# Designing a minibinder for an anti-sigma factor antagonist

The target is an anti-sigma factor antagonist from Sphingomonadales, possibly a single domain of the protein.

Target sequence: MSDPNLIRVEHPRLDAAIAPAFKDEVTTRVAQGERRVLLDLSAVQFMDSTGLGVLVSLLKRMGGDGRIAVIGAGPAVLKLLQLTRLDTLFAICGSEDEARDALRG

Starting binder: PSLPALARMVAVIIEHAADGLHDPRFRRKMRRKIKSAIRSASPDPAVQEEMRQQLIRNVKRRVPAGSPGQRELLAILRD

Computed backbone of the complex, before any changes:
Amino acid sequence: MSDPNLIRVEHPRLDAAIAPAFKDEVTTRVAQGERRVLLDLSAVQFMDSTGLGVLVSLLKRMGGDGRIAVIGAGPAVLKLLQLTRLDTLFAICGSEDEARDALRG
Amino acid sequence: PSLPALARMVAVIIEHAADGLHDPRFRRKMRRKIKSAIRSASPDPAVQEEMRQQLIRNVKRRVPAGSPGQRELLAILRD
Repeated sequence: MSDPNLIRVEHPRLDAAIAPAFKDEVTTRVAQGERRVLLDLSAVQFMDSTGLGVLVSLLKRMGGDGRIAVIGAGPAVLKLLQLTRLDTLFAICGSEDEARDALRG
Repeated sequence: PSLPALARMVAVIIEHAADGLHDPRFRRKMRRKIKSAIRSASPDPAVQEEMRQQLIRNVKRRVPAGSPGQRELLAILRD
């Protein structure tokens, strides 16, 4: 079993201003049909619905068999995920090891 | 957030899914997410109905009219 594609997001804000650049970055790093992505949001201090829309675009690019695990999400990001029910589309994990386990299988 | 603000947030997000809804597995995931968002807005059925109507209005405003993606999102919301 190969390692998941680890994407460390280096933008402190994932909002409308940087959404196009963020989308270009993830589409460059994640192949169409890629099945397992580990998304590290520990550097992200703020996210709005536009930033979350990019994550949906990523899941769309991966296709129906794609799985994304999220680590490092702070309280504000977790609240947004819950409000929008994106917590039901991603595996929200407390550690890299937990995320790798969630993506295994 | 207010109901219109929540609906706008969800609409912005699902707009990004619009041109992928031809994939049945992705469509099923998105349908479940959209229905969960409506239910989570309030336990009150009247507020859930208003959330659904707000989403319809936002999708009509945000997703190109006549596009396959708009048709699929509206079908999910009107079901």

All structures and binding effects described here come from computation, not from measurement.

## Design 1

What happens when the starting binder, our current lead, changes from F to Q at position 26? It is predicted to bind much more weakly. F26, in the binder's second helix, rests against the target's L59 and K60. With Q there, no reliable bound arrangement emerges. A polar amide is probably a poor substitute for an aromatic ring against leucine and the hydrocarbon stem of lysine.

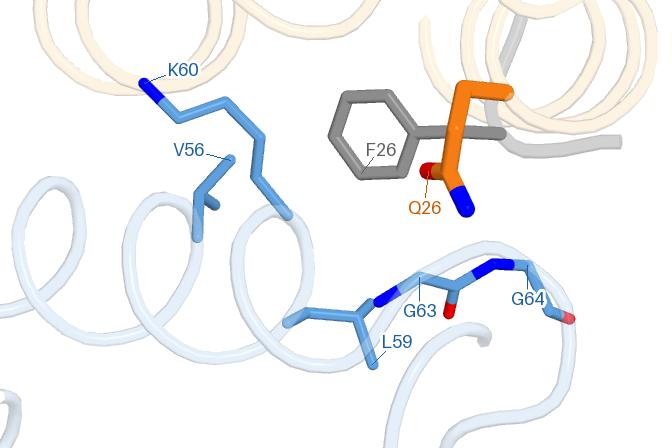
F to Q at position 26, overlaid on the earlier pose near target V56, L59 and K60, with the old side chain gray, the new one orange and target residues blue. Throughout, dashed lines are the polar contacts of just the one model drawn; the description keeps to bonds found in a majority of the models.

## Design 2

Does S to G at position 36 make a difference? Predicted affinity is about the same, and the current lead stays. S36, in the second helix, only grazes the target's R85, and G makes no lasting contact. The binder's K29 also loses its hydrogen bond to the backbone of target G64. Neither interaction seems essential here.

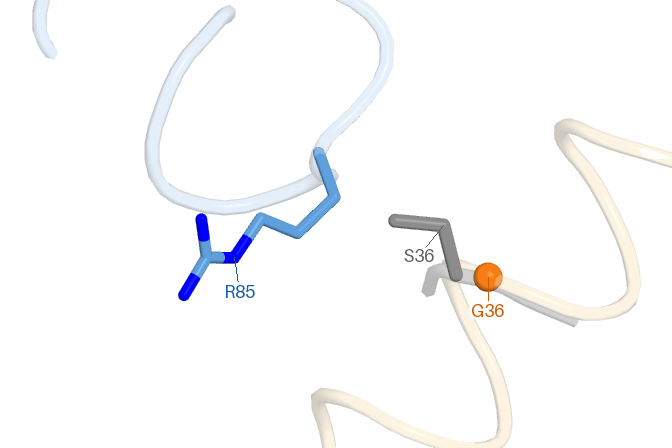
S to G at position 36, beside target R85.

## Design 3

How does the binder fare with L to F at position 6, V to M at position 12 and S to L at position 36? Computed binding drops sharply, so none is kept. In the first helix, F6 brushes the target's L83 and T84, where L6 brushed L83, and M12 meets target S49 as V12 did. L36 settles more firmly against target R85. These contacts do not explain the drop, and no single mutation can be blamed.

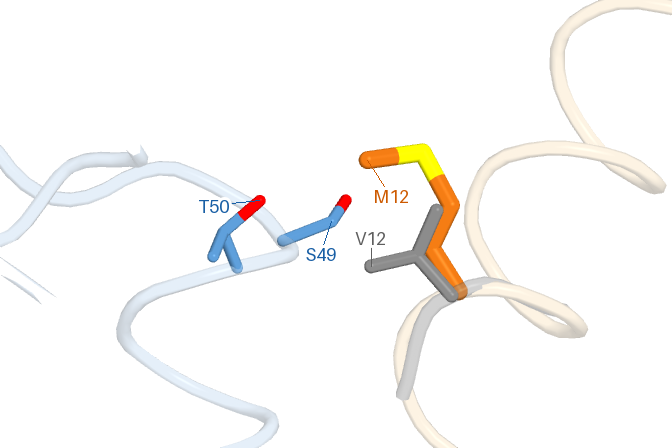
V to M at position 12, near target S49 and T50.

## Design 4

What does I to Y at position 13 do? The mutation is predicted to be very harmful and is discarded. I13, in the first helix, nestles among the target's S49, L52, V56, T84 and L86. Y keeps most of these neighbors and hydrogen-bonds to the T84 backbone, but loses S49. A long ring with a polar tip may fit this largely hydrophobic patch less well than branched isoleucine.

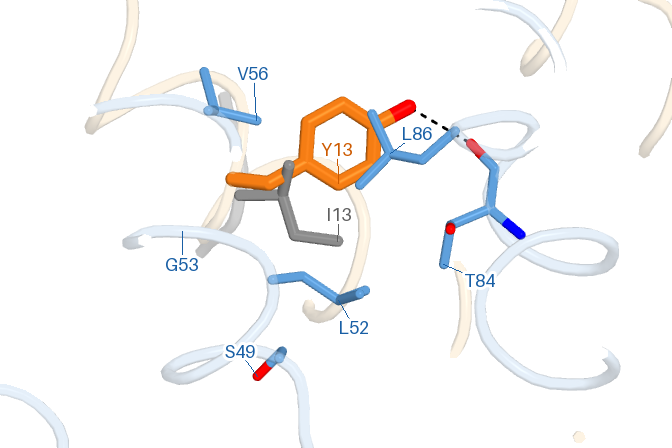
I to Y at position 13, among target S49, L52, V56, T84 and L86.

## Design 5

What follows from D to P at position 23? Predicted affinity is far lower, and the current lead is unchanged. D23 lies in a binder loop and only skims the target's G63 and G64, yet the proline version has no dependable docked position. Proline restricts the backbone and lacks an amide hydrogen, so it may distort the loop leading into the second helix.

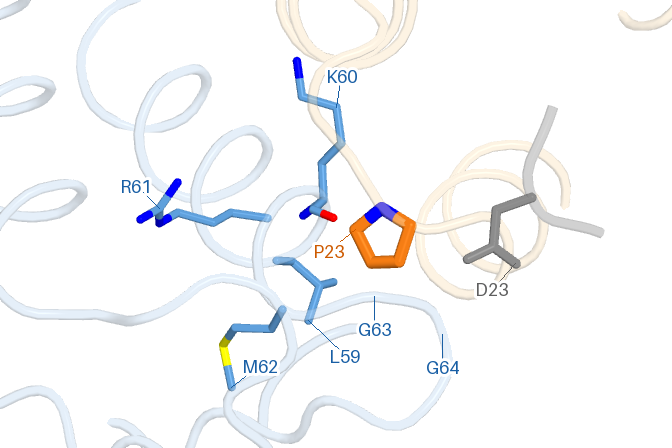
D to P at position 23, overlaid on the earlier pose near target K60, G63 and G64.

## Design 6

How does the binder fare with R to E at position 8, I to L at position 14 and D to N at position 23? It is predicted to bind much more tightly and becomes the current lead, with all three mutations carried forward.

Positions 8 and 14, in the first helix, have no lasting target contact before or after, and N23 skims target G63 and G64 just as D23 did. Elsewhere, the binder's L6 and A37 come to rest on target L83 and R85, respectively, while its I13 loses target S49 and its H16 loses target V56. The benefit may come indirectly through the binder's shape or charge, but the contacts do not single out a cause.

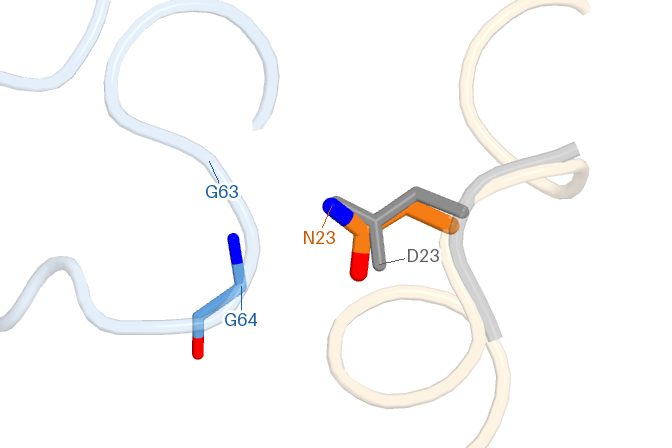
D to N at position 23, beside target G63 and G64.

## Design 7

What comes of L to F at position 6, I to T at position 13 and M to F at position 30? Computed binding goes down steeply, and the set is dropped. F6 lies on the target's L83 as L6 did, and F30, in the second helix, presses on target V56 and L89, which M30 only grazed. T13 keeps target V56 and T84 but loses L52 and L86. A smaller, more polar residue may underfill this patch, though its effect is not isolated.

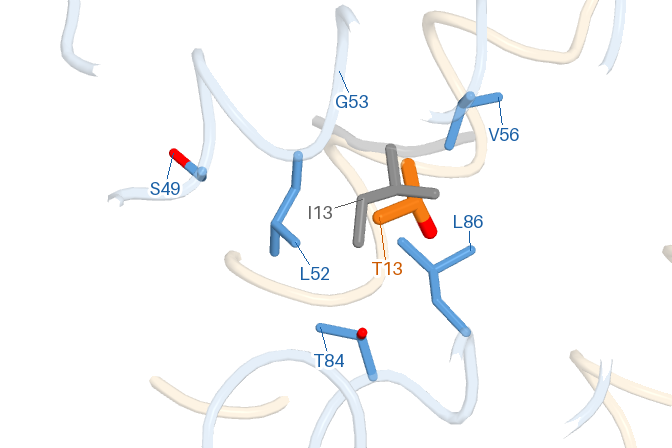
I to T at position 13, among target L52, V56, T84 and L86.

## Design 8

Does H to Y at position 16 change anything? It is predicted to be harmless but brings no clear gain, so H stays. H16, in the first helix, sits on the target's G53 and has a backbone hydrogen bond with target K60. Y preserves both and also reaches target T50 and V54. Glycine's lack of a side chain probably leaves room for either ring.

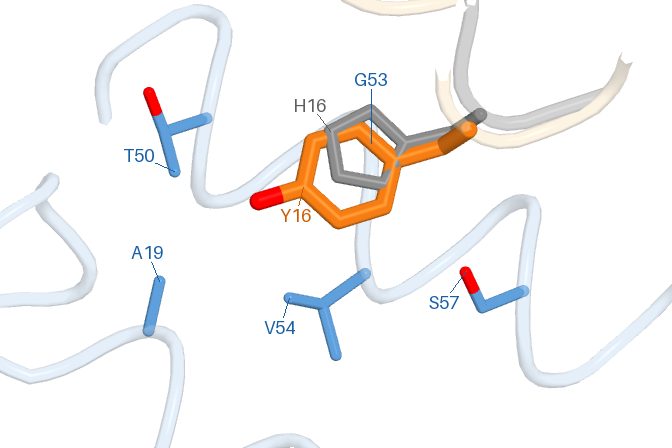
H to Y at position 16, near target T50, G53 and V54.

## Design 9

What is the effect of I to V at position 13, D to E at position 19 and K to R at position 29? Predicted affinity is much lower, so the current lead stands. The shorter V13 loses the target's T84, and E19, in the first helix, gives up the salt bridge D19 made with target K60. R29 keeps the hydrogen bonds to the target's G64 and G66 backbone and adds contact with L59. Each swap is conservative, but side-chain length may matter at 13, 19 or both.

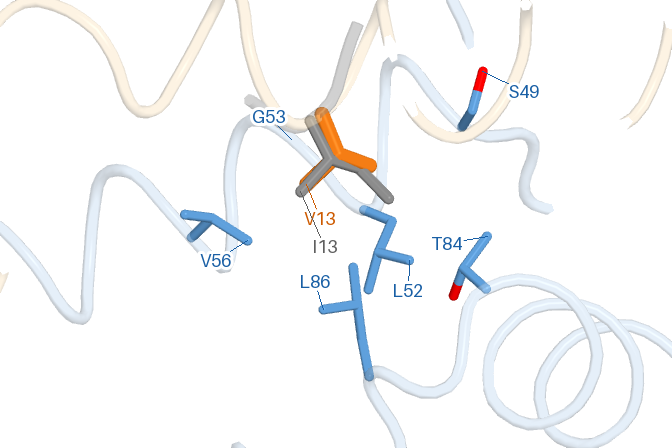
I to V at position 13, among target L52, V56, T84 and L86.

## Design 10

How about R to N at position 25, F to S at position 26 and S to G at position 36? This design is predicted to bind far more weakly and is set aside. The binder shifts on the target. N25 loses the contact with target G64 and the salt bridge to D65, S26 leaves target L59 and K60, and G36 loses a hydrogen bond to target R85. Given Design 1, removal of the F26 ring is a likely contributor.

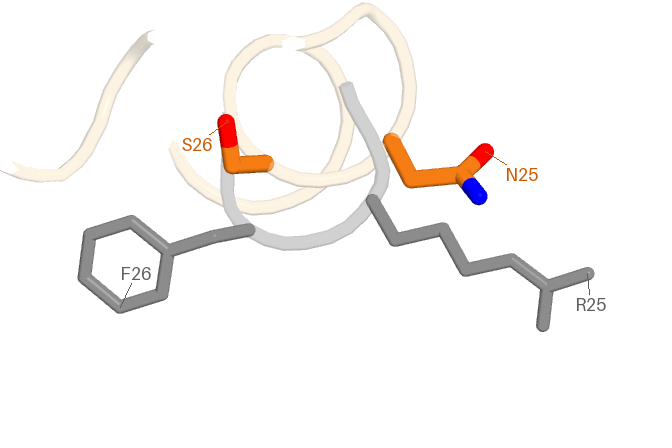
F to S at position 26 and R to N at position 25, with the old binder overlaid on the new pose and no target residue close enough to show.

## Design 11

What does K to W at position 33 do? Computed binding goes up, and this design becomes the current lead. Like K33, W33 in the second helix hydrogen-bonds to the target's T84 backbone and lies against R85, L86 and L89. Its broad indole ring probably covers the leucines better while still supplying a hydrogen-bond donor. Nearby, the binder's M30 settles onto target V56, and its I13 trades target L86 for G53.

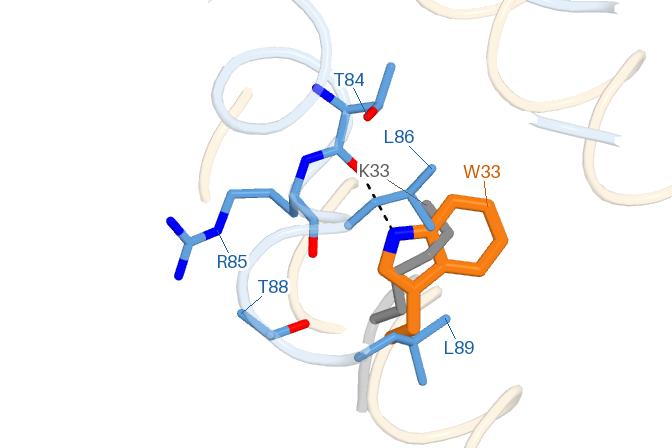
K to W at position 33, among target T84, R85, L86 and L89.

## Design 12

What about W to D at position 33? The binder is predicted to bind much more weakly, so W stays. D33 hydrogen-bonds to the target's T88 and still touches L89, but loses R85, L86 and the bond to the T84 backbone. A short carboxylate offers little nonpolar surface and normally cannot donate to a backbone carbonyl, which may explain why both K and W do better.

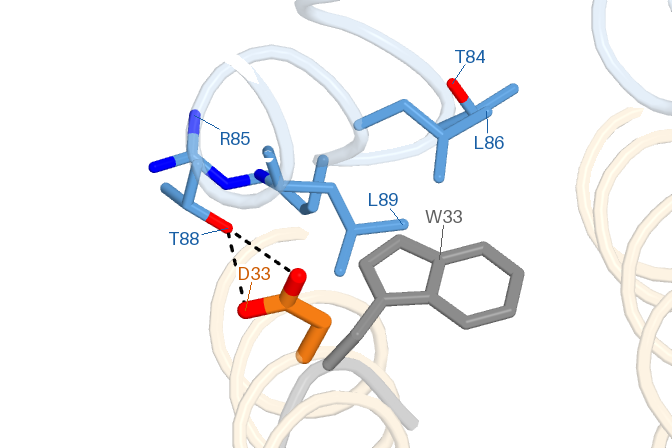
W to D at position 33, near target T84, R85, L86, T88 and L89.

## Design 13

How does G to S at position 20 turn out? Predicted affinity is lower, and the mutation is not kept. G20, in the first helix, is only just in reach of the target's K60, whereas S sits against it. The added side chain may crowd the lysine, or this position may need glycine's backbone freedom.

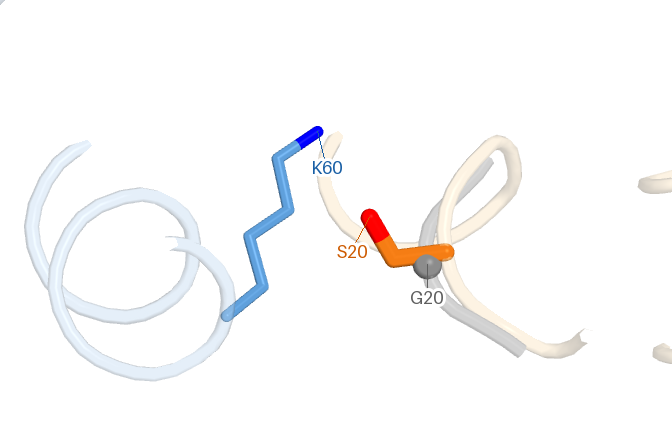
G to S at position 20, beside target K60.

## Design 14

Does V to R at position 12 matter? Computed binding hardly moves, and the current lead keeps V. Both side chains rest on the target's S49, although the binder's I13 loses target G53. The position is probably exposed enough for arginine's charged tip to stay in water.

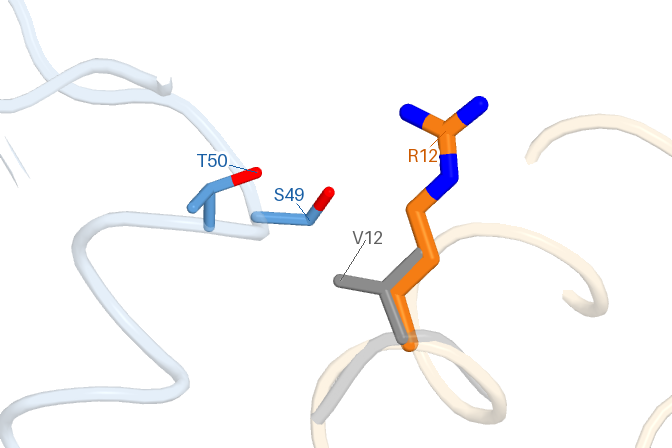
V to R at position 12, near target S49 and T50.

## Design 15

What happens with S to R at position 36? The mutation is predicted to be harmless, without improving on the current lead. R36 gives up serine's hydrogen bond to the target's R85 and leans on target T88 instead. The binder's S40 now hydrogen-bonds to R85, which may compensate.

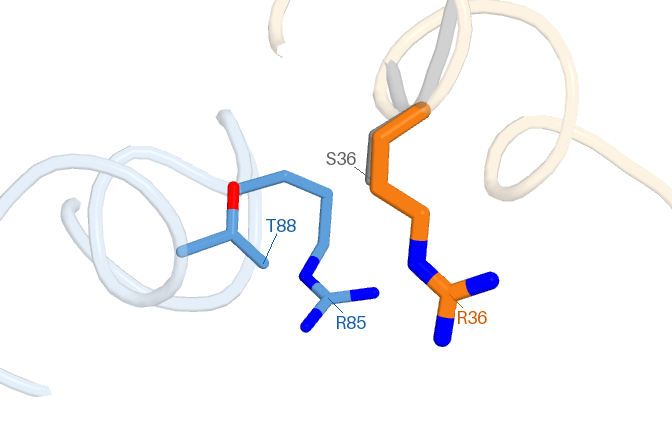
S to R at position 36, near target R85 and T88.

## Design 16

What does V to A at position 12 do? Predicted affinity is essentially unchanged, and V is retained. A12 only brushes the target's S49, where V12 sat firmly, while the binder's M9 picks up target T84. With both small A and long R tolerated, position 12 seems to contribute little.

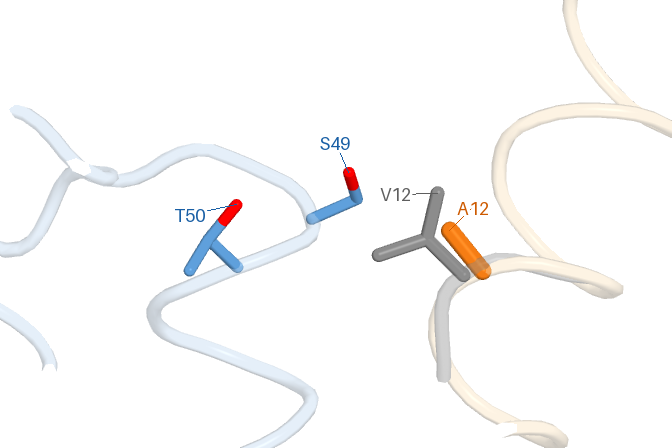
V to A at position 12, near target S49 and T50.

## Design 17

How does the binder fare with A to Q at position 17, F to E at position 26 and W to Q at position 33? Computed binding falls a long way, and none is carried forward. The binder moves, and neither E26 nor Q33 holds any lasting target contact. In the first helix, Q17 grazes target L89, where A17 grazed V56 and K60. Replacing both aromatic rings with polar groups probably removes important anchors, though each mutation's share is unknown.

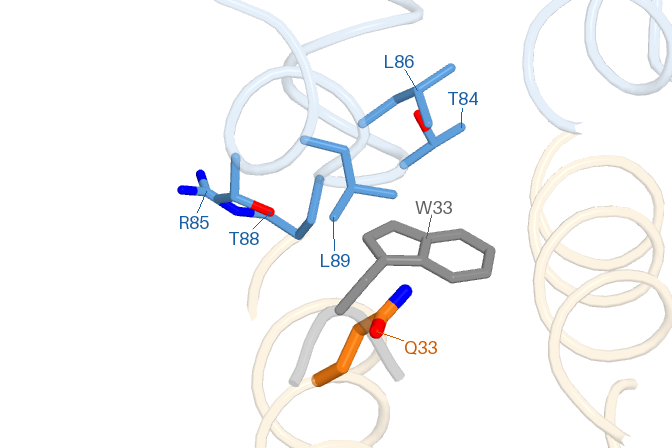
W to Q at position 33, near target T84, R85, L86 and L89.

## Design 18

What does R to N at position 25 do alone? Predicted affinity stays about level, so R remains. N25, in the second helix, still touches the target's G64 and replaces the salt bridge to D65 with a hydrogen bond. A neutral polar partner seems sufficient, which points further toward position 26 as the trouble in Design 10.

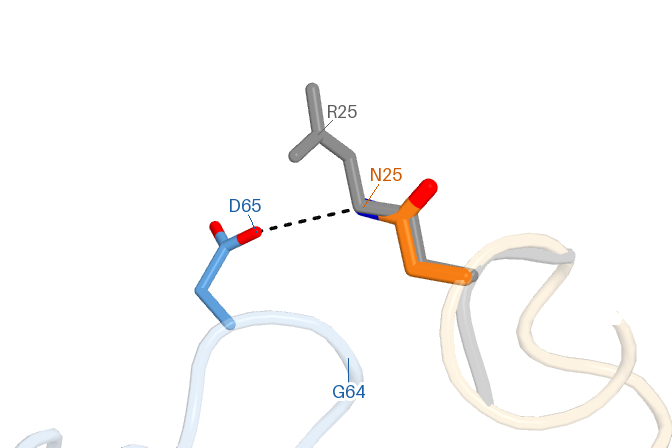
R to N at position 25, beside target G64 and D65.

## Design 19

What comes of D to W at position 19, K to H at position 29 and S to D at position 36? Together they are predicted to be very harmful, and the current lead stands. W19 cannot form the salt bridge to the target's K60, and H29 bonds to the backbone of target G64 but no longer G66. D36 gains a salt bridge with target R85. The losses may outweigh that gain, but the effects cannot be separated.

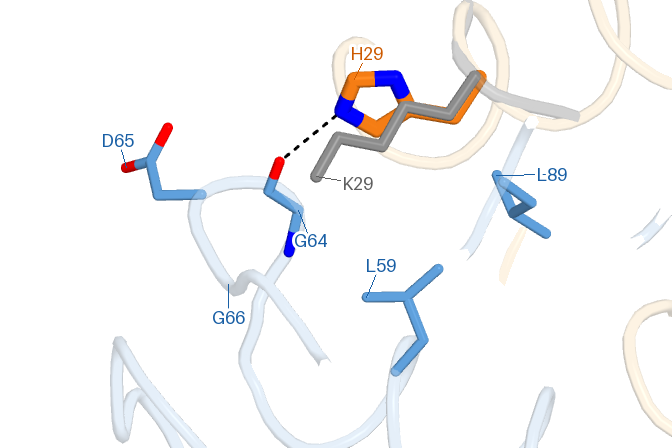
K to H at position 29, near target L59, G64, D65 and G66.

## What this target wants from a binder

The best binder overall is Design 11, predicted to bind much more tightly than the start, with a confidently modelled interface. It carries R to E at position 8, I to L at position 14, D to N at position 23 and K to W at position 33.

Final binder: PSLPALAEMVAVILEHAADGLHNPRFRRKMRRWIKSAIRSASPDPAVQEEMRQQLIRNVKRRVPAGSPGQRELLAILRD

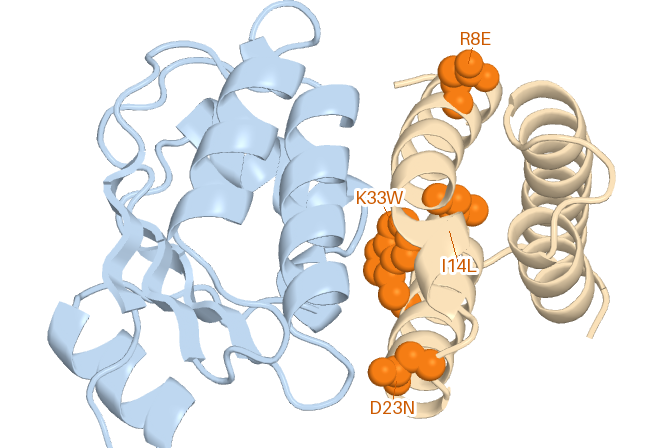
The whole final complex, with the target pale blue, the binder pale orange and side chains that differ from the start as orange spheres.

The predictions favor three hydrophobic anchors on the binder. I13 fits among target L52, V56 and T84, and every design that replaces it fares worse. F26 covers target L59 and K60. W33 covers target R85, L86 and L89 while hydrogen-bonding to the T84 backbone.

Around these anchors, the predictions favor keeping the binder's D19 paired with target K60 and its K29 bonded to the backbone of target G64 and G66, though both are changed only in combinations. E8, L14 and N23 are likewise supported only as a set. The binder has more freedom at position 12 (V, A or R), 16 (H or Y), 25 (R or N) and 36 (S, G or R).

The predictions argue against resizing residue 13, placing polar side chains at 26 or a short acidic one at 33, and introducing serine at 20 or proline at 23.